User: The target is a putative cupredoxin-like copper-binding protein from Allobranchiibius, and the sequence may be just one domain of it. The binder is a nanobody. I number both chains sequentially from the first residue shown.
Target sequence: MTFTPGTYTFDVKNGGSATHALKIVGPGVDKSTSDIAAGKSATLTVTLKAGTYDVNCPVANHKMLGMDVKIKVA
Starting nanobody: EVQLVESGGGLVQPGGSLRLSCTTSTSTFSSYDFGWYRQAPGKQRELVASIFSPTLTSYADSMKGRFTISRDNARNTVFLEMNNLTTEDTAVYYCNAEIRISADTSDDYWGQGTQVTVSS

This is the structural model for those sequences.
């Protein structure tokens, strides 16, 4: 997915049975949610610049499909 | 090859609501990330909302709480619910599907677009 530069709110829902979080890292951004308990949701609002951002769950040993995303911003 | 068909656009008064649909015939629908973009006359195309999985979505901050992206894997359809529309939302809305091919490459596909016009 190629994003345009701007401010975005990411919504993450923990539909699993384990605790998760969402982390976004790239140019000018290194942000994470607090821990998200099972059945709960969180948001992150970030301003994205041109470049590449990694979006993933920083909690070790968790496999969460769709939580390991690279974003290209042009 | 993935074909995307947008529908649900039309003319609506300010404050109104619309639901856009993007339907695809691919059997690998669940392998794609989807996004809704829009392009107003004389403006650059901008990303409105993205859905990476049932658990991860994003929205341009200017749509703040008014737009909702969702997907129905059983019907191979992605939706954009738009509420509290203003004339600034007038644009052609495009569906985009993207699939990652390798660590550094992806394929993406675009629909033909559906016109949304907000006018009193």
């Amino acid at each position: 997915m190629t994003f345009t530069p701007g401010t975005y709110t990411f919504d993450v829902k923990n539909g699993g049975s384990a605790t998760h979080a969402l982390k976004i890292v790239g140019p000018g951004v290194d942000k994470s949610t607090s821990d998200i308990a099972a059945g709960k949701s969180a948001t992150l609002t970030v301003t994205l610049k041109a470049g590449t951002y990694d979006v993933n769950c920083p909690v070790a040993n968790h496999k969460m499909l769709g939580m390991d995303v690279k974003i290209k911003v042009a | 090859e993935v074909q995307l068909v947008e529908s649900g656009g039309g003319l609506v008064q300010p404050g109104g609501s619309l639901r856009l649909s993007c339907t695809t015939s691919t059997s690998t629908f669940s392998s794609y990330d989807f996004g809704w973009y829009r392009q107003a006359p004389g403006k650059q195309r901008e990303l409105v909302a993205s859905i990476f999985s049932p658990t991860l979505t994003s929205y341009a901050d200017s749509m703040k709480g008014r737009f909702t992206i969702s997907r129905d894997n059983a019907r191979n359809t992605v939706f954009l619910e738009m509420n509290n529309l203003t004339t600034e939302d007038t644009a052609v809305y495009y569906c985009n599907a993207e699939i990652r091919i390798s660590a550094d490459t992806s394929d993406d596909y675009w629909g033909q677009g559906t016109q949304v016009t907000v006018s009193s």
Which part of the target does the nanobody sit on?

Advisor: It sits along a strand running from Thr7 to Lys13, beside a second strand from Asp68 to Ile71, with the loop residues Met1 to Thr4, Leu22 and Leu65 to Met67 around them. Much of this surface is greasy: Met1, Phe3, Tyr8, Phe10, Leu22 and Val69. Every structure and every outcome we discuss is computed; nothing has been measured.

In the starting model, CDR2 does most of the work. The backbones of Thr55, Thr57, Tyr59 and Asp61 hydrogen-bond with the backbones of the target's Lys13, Asp11, Thr9 and Thr7, like one more strand laid alongside. Around that, the binder's Leu47, Ser50, Phe52 and Ser58 touch Phe3, and Leu56 rests on Leu22. From CDR3, the Glu98 side chain hydrogen-bonds to the backbone of Met1.

User: Start with CDR1, then. Gly35 lies close to the target's Met1. What happens with G35E?

Advisor: G35E is predicted to impair binding severely, so the baseline stays as it is. Gly35 has only a faint contact with Met1. With Glu35, the model no longer places the binder with confidence, so no new contacts can be read. A likely reason is that a larger, charged side chain fits poorly where there was none, next to a greasy methionine.

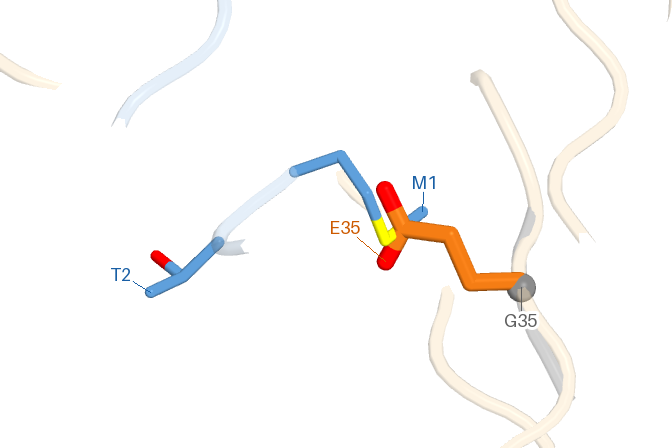
G35E, with the old side chain in gray, the new one in orange and the target's Met1 and Thr2 in blue, the variant being laid onto the earlier design's pose. Dashes in these pictures mark polar contacts in a single prediction; the text goes by what most predictions agree on, which may be fewer bonds.

User: Next is CDR2. Ser58 touches Phe3 and Phe10 of the target. What does S58V do?

Advisor: S58V scores above the baseline and becomes the new baseline. Val58 keeps the contacts with Phe3 and Phe10 and adds one with Tyr8, while the binder's neighboring Leu56 now also reaches Phe10. The probable reason is polarity: a nonpolar valine suits this cluster of aromatic residues better than a serine hydroxyl does.

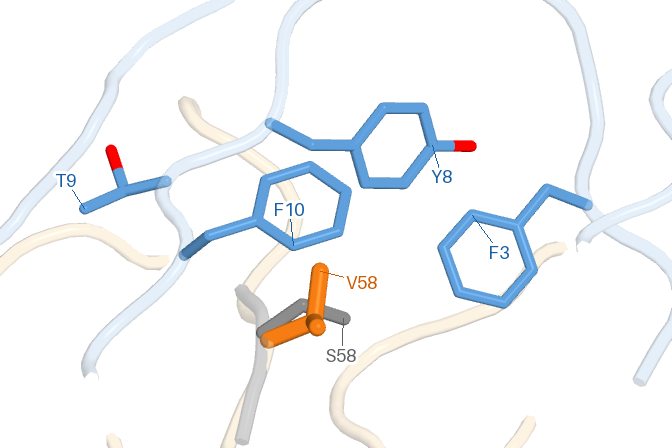
S58V, shown with the target's Phe3, Tyr8, Thr9 and Phe10.

User: With Val58 in place, look at CDR3. Ala103 has no steady contact with the target. What about A103P?

Advisor: Predicted binding is unchanged, about level with the baseline, so A103P is not carried forward. Pro103 makes only a glancing contact with the target's Lys70. A residue this far out at the edge probably has little to gain or lose.

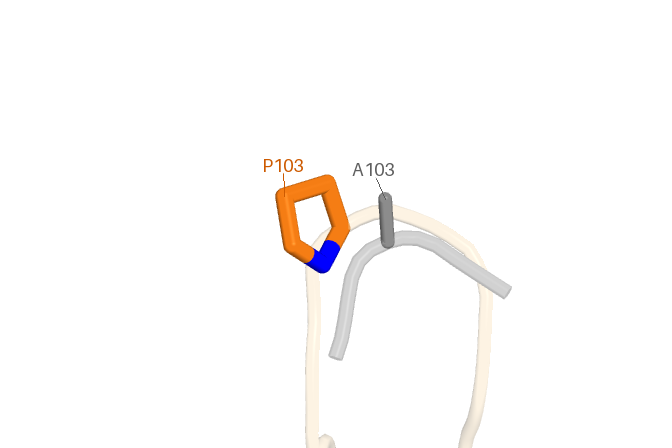
A103P in CDR3, where no target residue is close enough to be drawn.

User: Now two changes together: F34L in CDR1, where Phe34 grazes Met1, and R100Y in CDR3, where Arg100 grazes Lys70. How does the pair do?

Advisor: The pair scores about the same as the baseline, which stays. Leu34 still grazes Met1, and Tyr100 lightly touches both Met1 and Lys70. Elsewhere, the side chains of the binder's Ser53 and Thr55 pick up hydrogen bonds to the backbones of Gly66 and Leu65. Those extra contacts bring no predicted gain, and because the changes came together, an opposing effect from either one can't be ruled out.

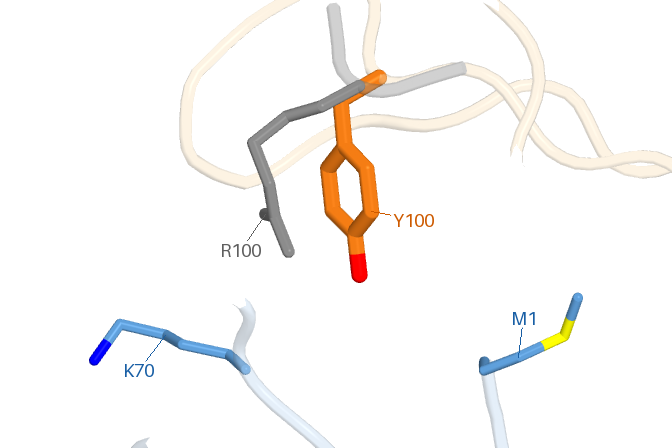
R100Y, one of the two changes in this variant, with the target's Met1 and Lys70.

User: Back to CDR2. Leu56 packs against Phe10 and Leu22. What follows from L56K?

Advisor: L56K is predicted to impair binding by a wide margin, and the baseline keeps Leu56. That leucine lies against two nonpolar target residues. With Lys56 the model has no trustworthy placement for the binder, so its new surroundings are unknown. The likely problem is charge: lysine gives Phe10 and Leu22 a much poorer partner than leucine does.

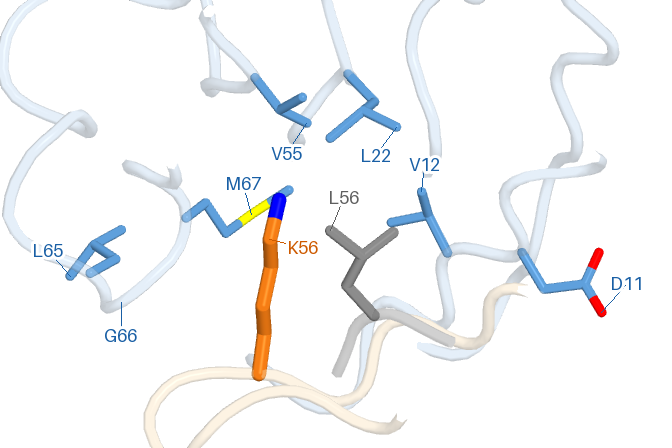
L56K laid onto the earlier design's pose, with the target's Asp11, Val12, Leu22, Val55, Leu65, Gly66 and Met67.

User: What about D108N, which removes a negative charge late in CDR3?

Advisor: Predicted binding is unchanged, and the baseline stands. Neither Asp108 nor Asn108 has a steady contact with the target, so the lost charge probably has nothing nearby to act on.

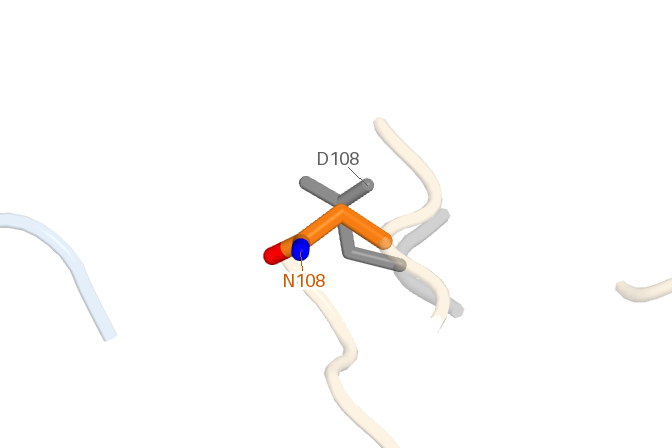
D108N in CDR3, with no target residue near enough to be drawn.

User: P54R puts a long, positively charged side chain at the tip of CDR2. Does it find anything?

Advisor: It does not, and the variant comes out level with the baseline, which is kept. Pro54 has no steady contact with the target, and neither does Arg54. Reach alone seems to be of little use without a partner to hold.

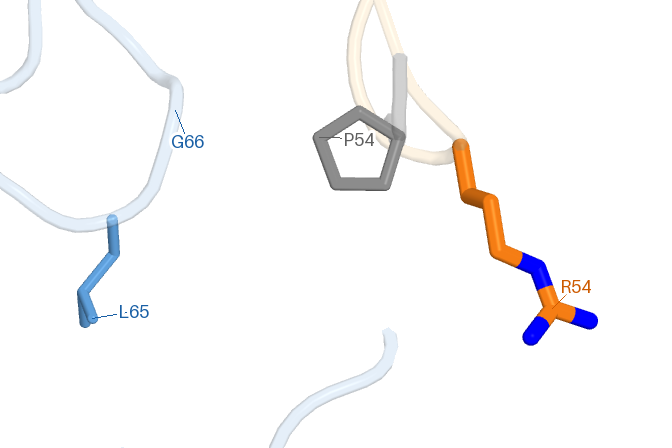
P54R in CDR2, with the target's Leu65 and Gly66.

User: Here is another pair at positions 34 and 100: F34M and R100S. How does it compare?

Advisor: This variant also scores about the same as the baseline, so neither change is kept. Met34 grazes the target's Met1 much as Phe34 does, while Ser100 loses the faint touch on Lys70. Both positions contribute little contact in the baseline, which may be why the swaps hardly register, though the pair can't be separated.

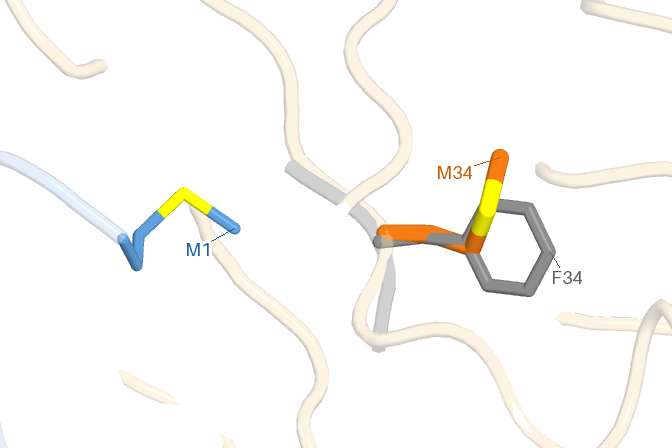
F34M, one of the two changes in this variant, with the target's Met1.

User: Now G35R in CDR1 together with Y59D in CDR2, where Tyr59 pairs with the target's Thr9 through its backbone. What is the outcome?

Advisor: The pair is predicted to impair binding severely, and the baseline is unchanged. Gly35 had only its light touch on Met1, while the backbone of Tyr59 hydrogen-bonded with that of Thr9. In the variant, neither new residue has a reliably modelled position. Arg35 brings bulk and charge to a tight spot, and Asp59 replaces a large aromatic residue with a small charged one. Either could be at fault, and this variant can't say which.

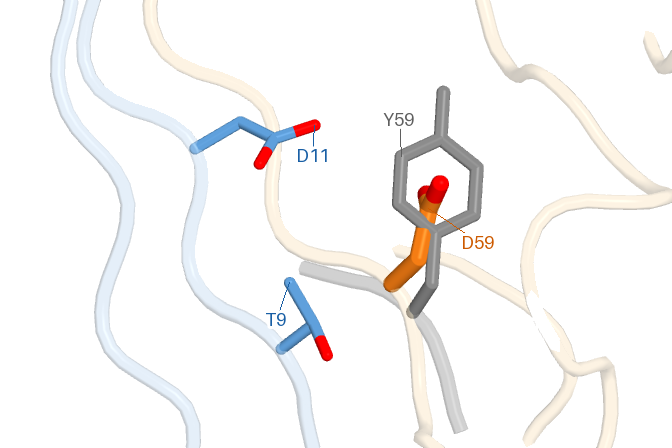
Y59D, one of the two changes in this variant, laid onto the earlier design's pose with the target's Thr9 and Asp11.

User: Ser50 in CDR2 lightly touches Met1 and Phe3. What if its side chain is removed, with S50G?

Advisor: Predicted binding stays about the same, and Ser50 remains in the baseline. Gly50 still grazes Met1 but no longer touches Phe3. Around it, the binder's Leu47 gains a contact with Met1, while Tyr37 loses its packing on Met1 and Leu56 its packing on Phe10. These small shifts may roughly cancel, but the contacts don't settle it.

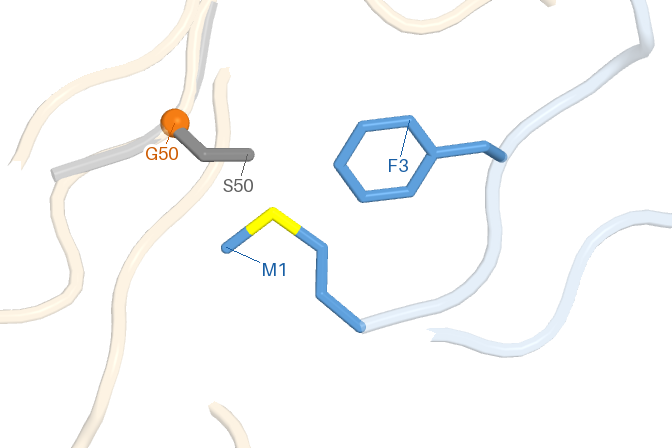
S50G, with the target's Met1 and Phe3.

User: Phe52 in CDR2 packs on Met1, Phe3 and Val69. F52Y adds only a hydroxyl. Does that matter?

Advisor: F52Y is predicted to improve binding, so Tyr52 joins Val58 in the new baseline. Tyr52 still packs on Met1 and Val69, although it gives up Phe3. The gain therefore doesn't come from more packing. It may be that the ring keeps its greasy contacts while the hydroxyl makes the residue more at ease near water, but the listed contacts don't prove it.

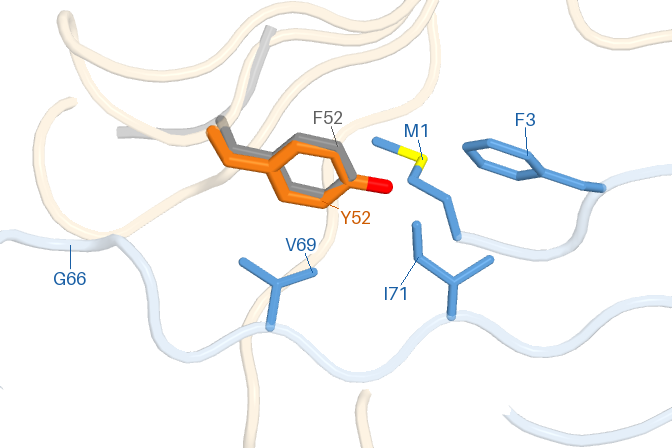
F52Y, with the target's Met1, Phe3, Gly66, Val69 and Ile71.

User: Asp33 in CDR1 brushes Met1. What happens with D33S, which drops the charge?

Advisor: The variant holds level with the baseline, and Asp33 stays. Ser33 touches Met1 as lightly as Asp33 does. Leu56 gains packing on the target's Leu22, yet no predicted improvement comes with it. The charge at 33 seems to matter little to so slight a contact.

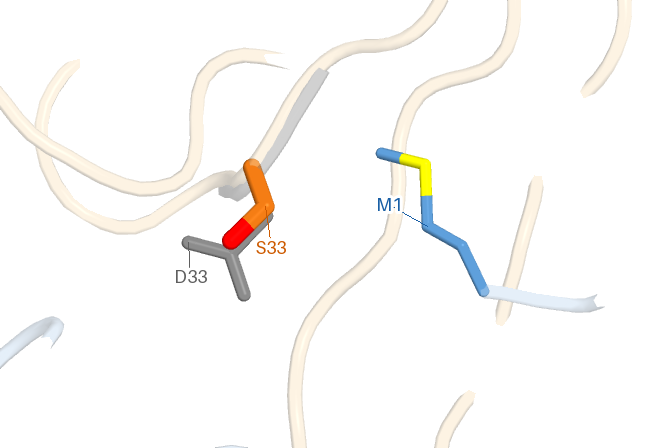
D33S, with the target's Met1.

User: Tyr52 now packs on Met1 and Val69. How would a lysine do there, in Y52K?

Advisor: Y52K scores below the baseline, so Tyr52 is kept. Lys52 is modelled against the same two residues, Met1 and Val69, and Leu56 even gains contact with Leu22. The contact list looks no poorer, so the kind of contact is the likelier explanation: a charged, flexible chain is a weaker match for nonpolar neighbors than an aromatic ring.

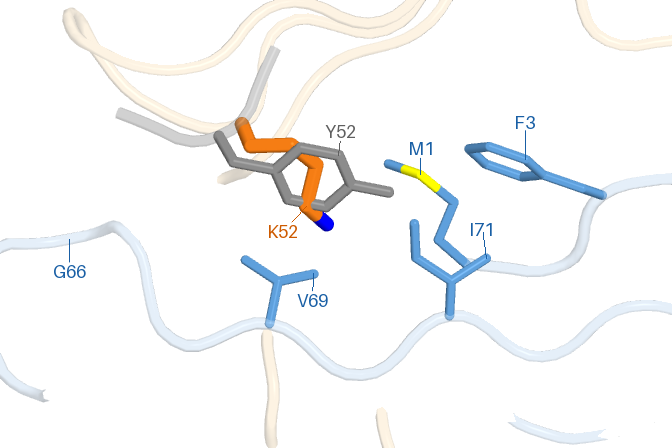
Y52K, with the target's Met1, Phe3, Gly66, Val69 and Ile71.

User: Another pair: T28K in CDR1, where Thr28 has no steady contact, and S53G in CDR2, where Ser53 grazes Leu65 and Gly66. What do they do together?

Advisor: Together they are predicted to improve binding, and both enter the baseline alongside Val58 and Tyr52. The contacts don't explain why. Lys28 touches nothing steadily, and Gly53 loses even the faint contacts that Ser53 had. No variant tests either change alone, so the credit can't be assigned.

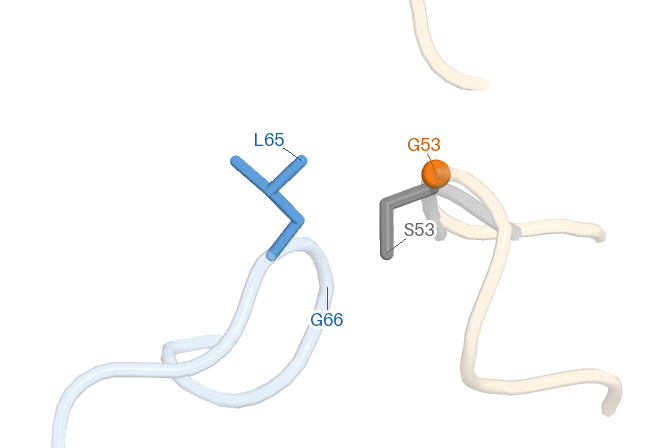
S53G, one of the two changes in this variant, with the target's Leu65 and Gly66.

User: Does D108N behave any differently on this newer baseline?

Advisor: No, predicted binding is again unchanged, and Asp108 stays. Both the old and the new residue lack steady contact with the target, so the earlier reading still fits: the position is probably too remote for its charge to count.

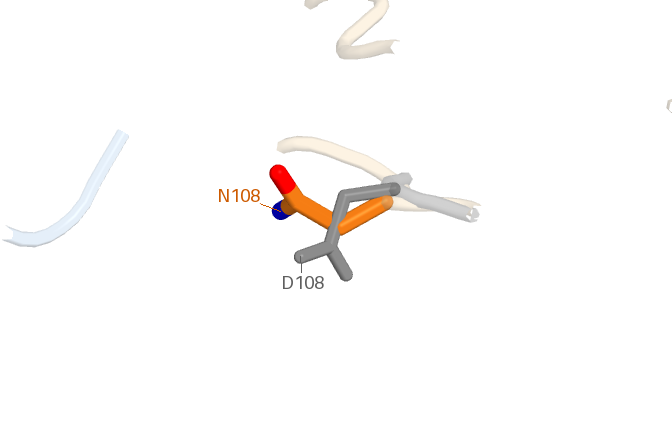
D108N on the newer baseline, with no target residue near enough to be drawn.

User: And A103P, also tried again here, now that Ala103 grazes Lys70?

Advisor: It scores about the same as the baseline, and Ala103 is retained. Pro103 makes the same faint contact with Lys70, so there is little at the interface for the change to alter.

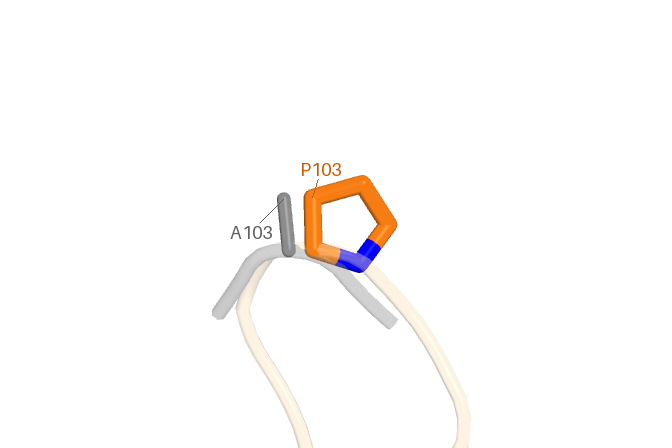
A103P on the newer baseline, with no target residue close enough to be drawn.

User: Return to position 52, where Tyr52 now packs on Val69. Methionine is nonpolar and flexible. How does Y52M fare?

Advisor: Predicted binding is reduced, and Tyr52 stays in the baseline. Met52 packs on Val69 and also on Met1, while the nearby Ser50 loses its own packing on Met1. So methionine finds partners but still falls short. Since it is uncharged, charge can't be the whole story at this position; the loss of the aromatic ring is a plausible common factor with lysine.

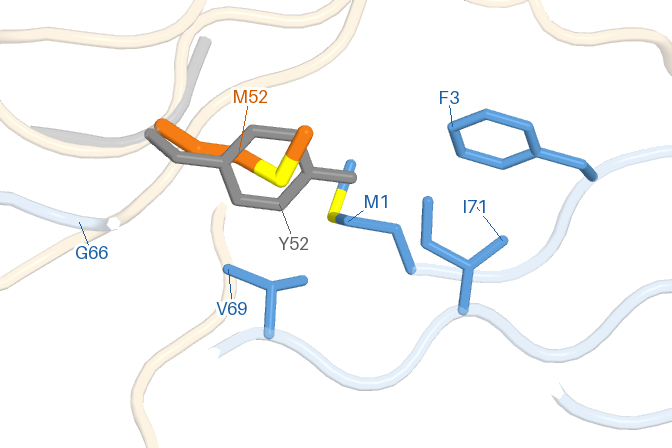
Y52M, with the target's Met1, Phe3, Gly66, Val69 and Ile71.

User: D33N keeps the size of Asp33 but removes its charge. What does it do?

Advisor: It leaves predicted binding about where it was, and the baseline keeps Asp33. Asn33 grazes Met1 just as before. In CDR3, the Arg100 side chain loses a hydrogen bond to the backbone of the target's Asp68, with no clear predicted cost. As with serine, losing the charge here appears to matter little.

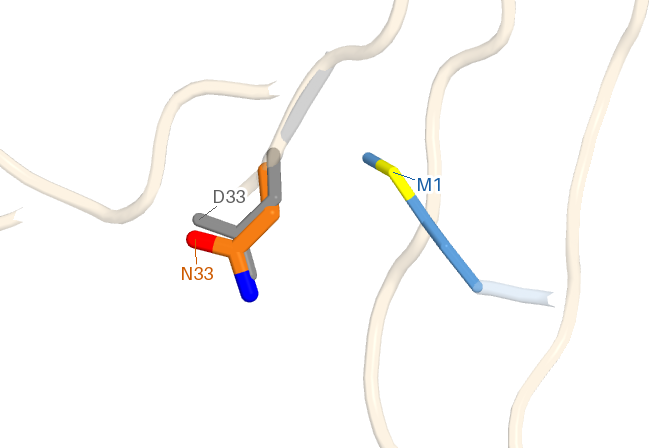
D33N, with the target's Met1.

User: What about T105D, which adds a negative charge in CDR3?

Advisor: The variant ranks level with the baseline, so Thr105 is kept. Neither Thr105 nor Asp105 has a steady contact. Elsewhere, Tyr52 gains packing on Gly66 and Thr55 on Met64, but these additions don't lift the prediction.

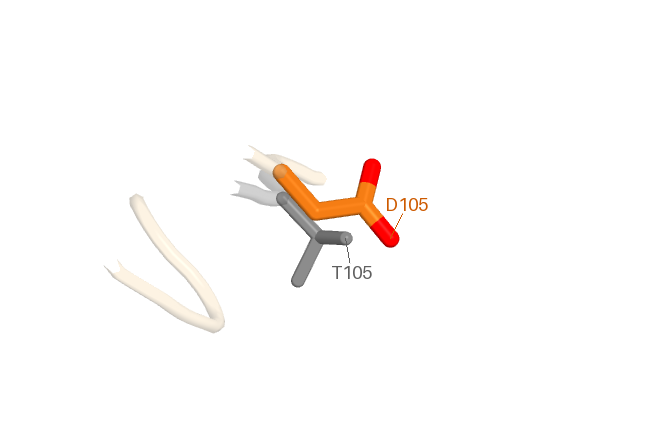
T105D in CDR3, with no target residue near enough to be drawn.

User: Which design is the best overall?

Advisor: It is the baseline carrying S58V, F52Y, T28K and S53G, and it is predicted to bind far better than the starting nanobody. Its modelled interface is confident, though real binding remains unknown.
Best design: EVQLVESGGGLVQPGGSLRLSCTTSTSKFSSYDFGWYRQAPGKQRELVASIYGPTLTVYADSMKGRFTISRDNARNTVFLEMNNLTTEDTAVYYCNAEIRISADTSDDYWGQGTQVTVSS

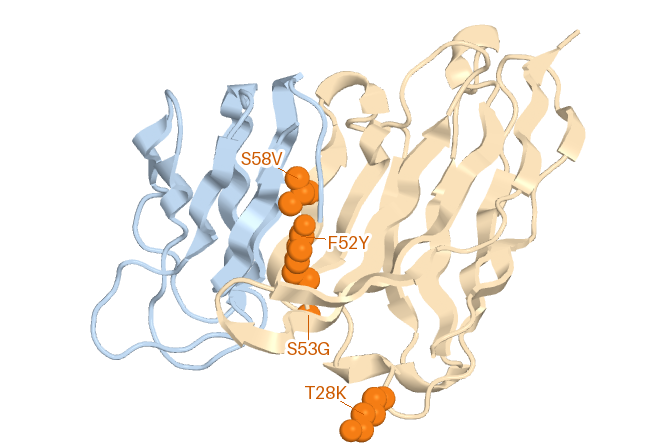
The whole complex, with the target in pale blue, the binder in pale orange and the side chains that differ from the start as orange spheres.

User: So what does this target want from a binder?

Advisor: The predictions favor a CDR2 that lies along the Thr7 to Lys13 strand, with the backbones of Thr55, Thr57, Tyr59 and Asp61 paired to it. Between those pairings, the side chains should suit a greasy surface. Position 58 favors a nonpolar residue, valine over serine, against Phe3, Tyr8 and Phe10. Position 56 favors leucine, facing Phe10 and Leu22, and lysine there is predicted to be very costly. Position 52 favors tyrosine near Val69: phenylalanine, lysine and methionine all score lower, so neither an aromatic ring nor greasiness alone is enough.

Around this core, Leu47 packs on Phe3 and Tyr8, and the side chains of Tyr37 and Glu98 hydrogen-bond to the backbones of Thr2 and Met1. These three are worth keeping as they are, although no variant tests them.

At position 35, keep glycine. Glutamate is predicted to be very harmful there; arginine appears only alongside Y59D, so its own share is uncertain. Lysine at 28 with glycine at 53 is favored as a pair, for reasons the contacts don't show.

Positions 33, 50, 54, 103, 105 and 108 tolerate the changes tried, as do 34 and 100 when changed together. They look like poor places to seek large gains. Finally, don't simply count contacts: several variants gain some without any predicted benefit, and F52Y improves the prediction while losing one.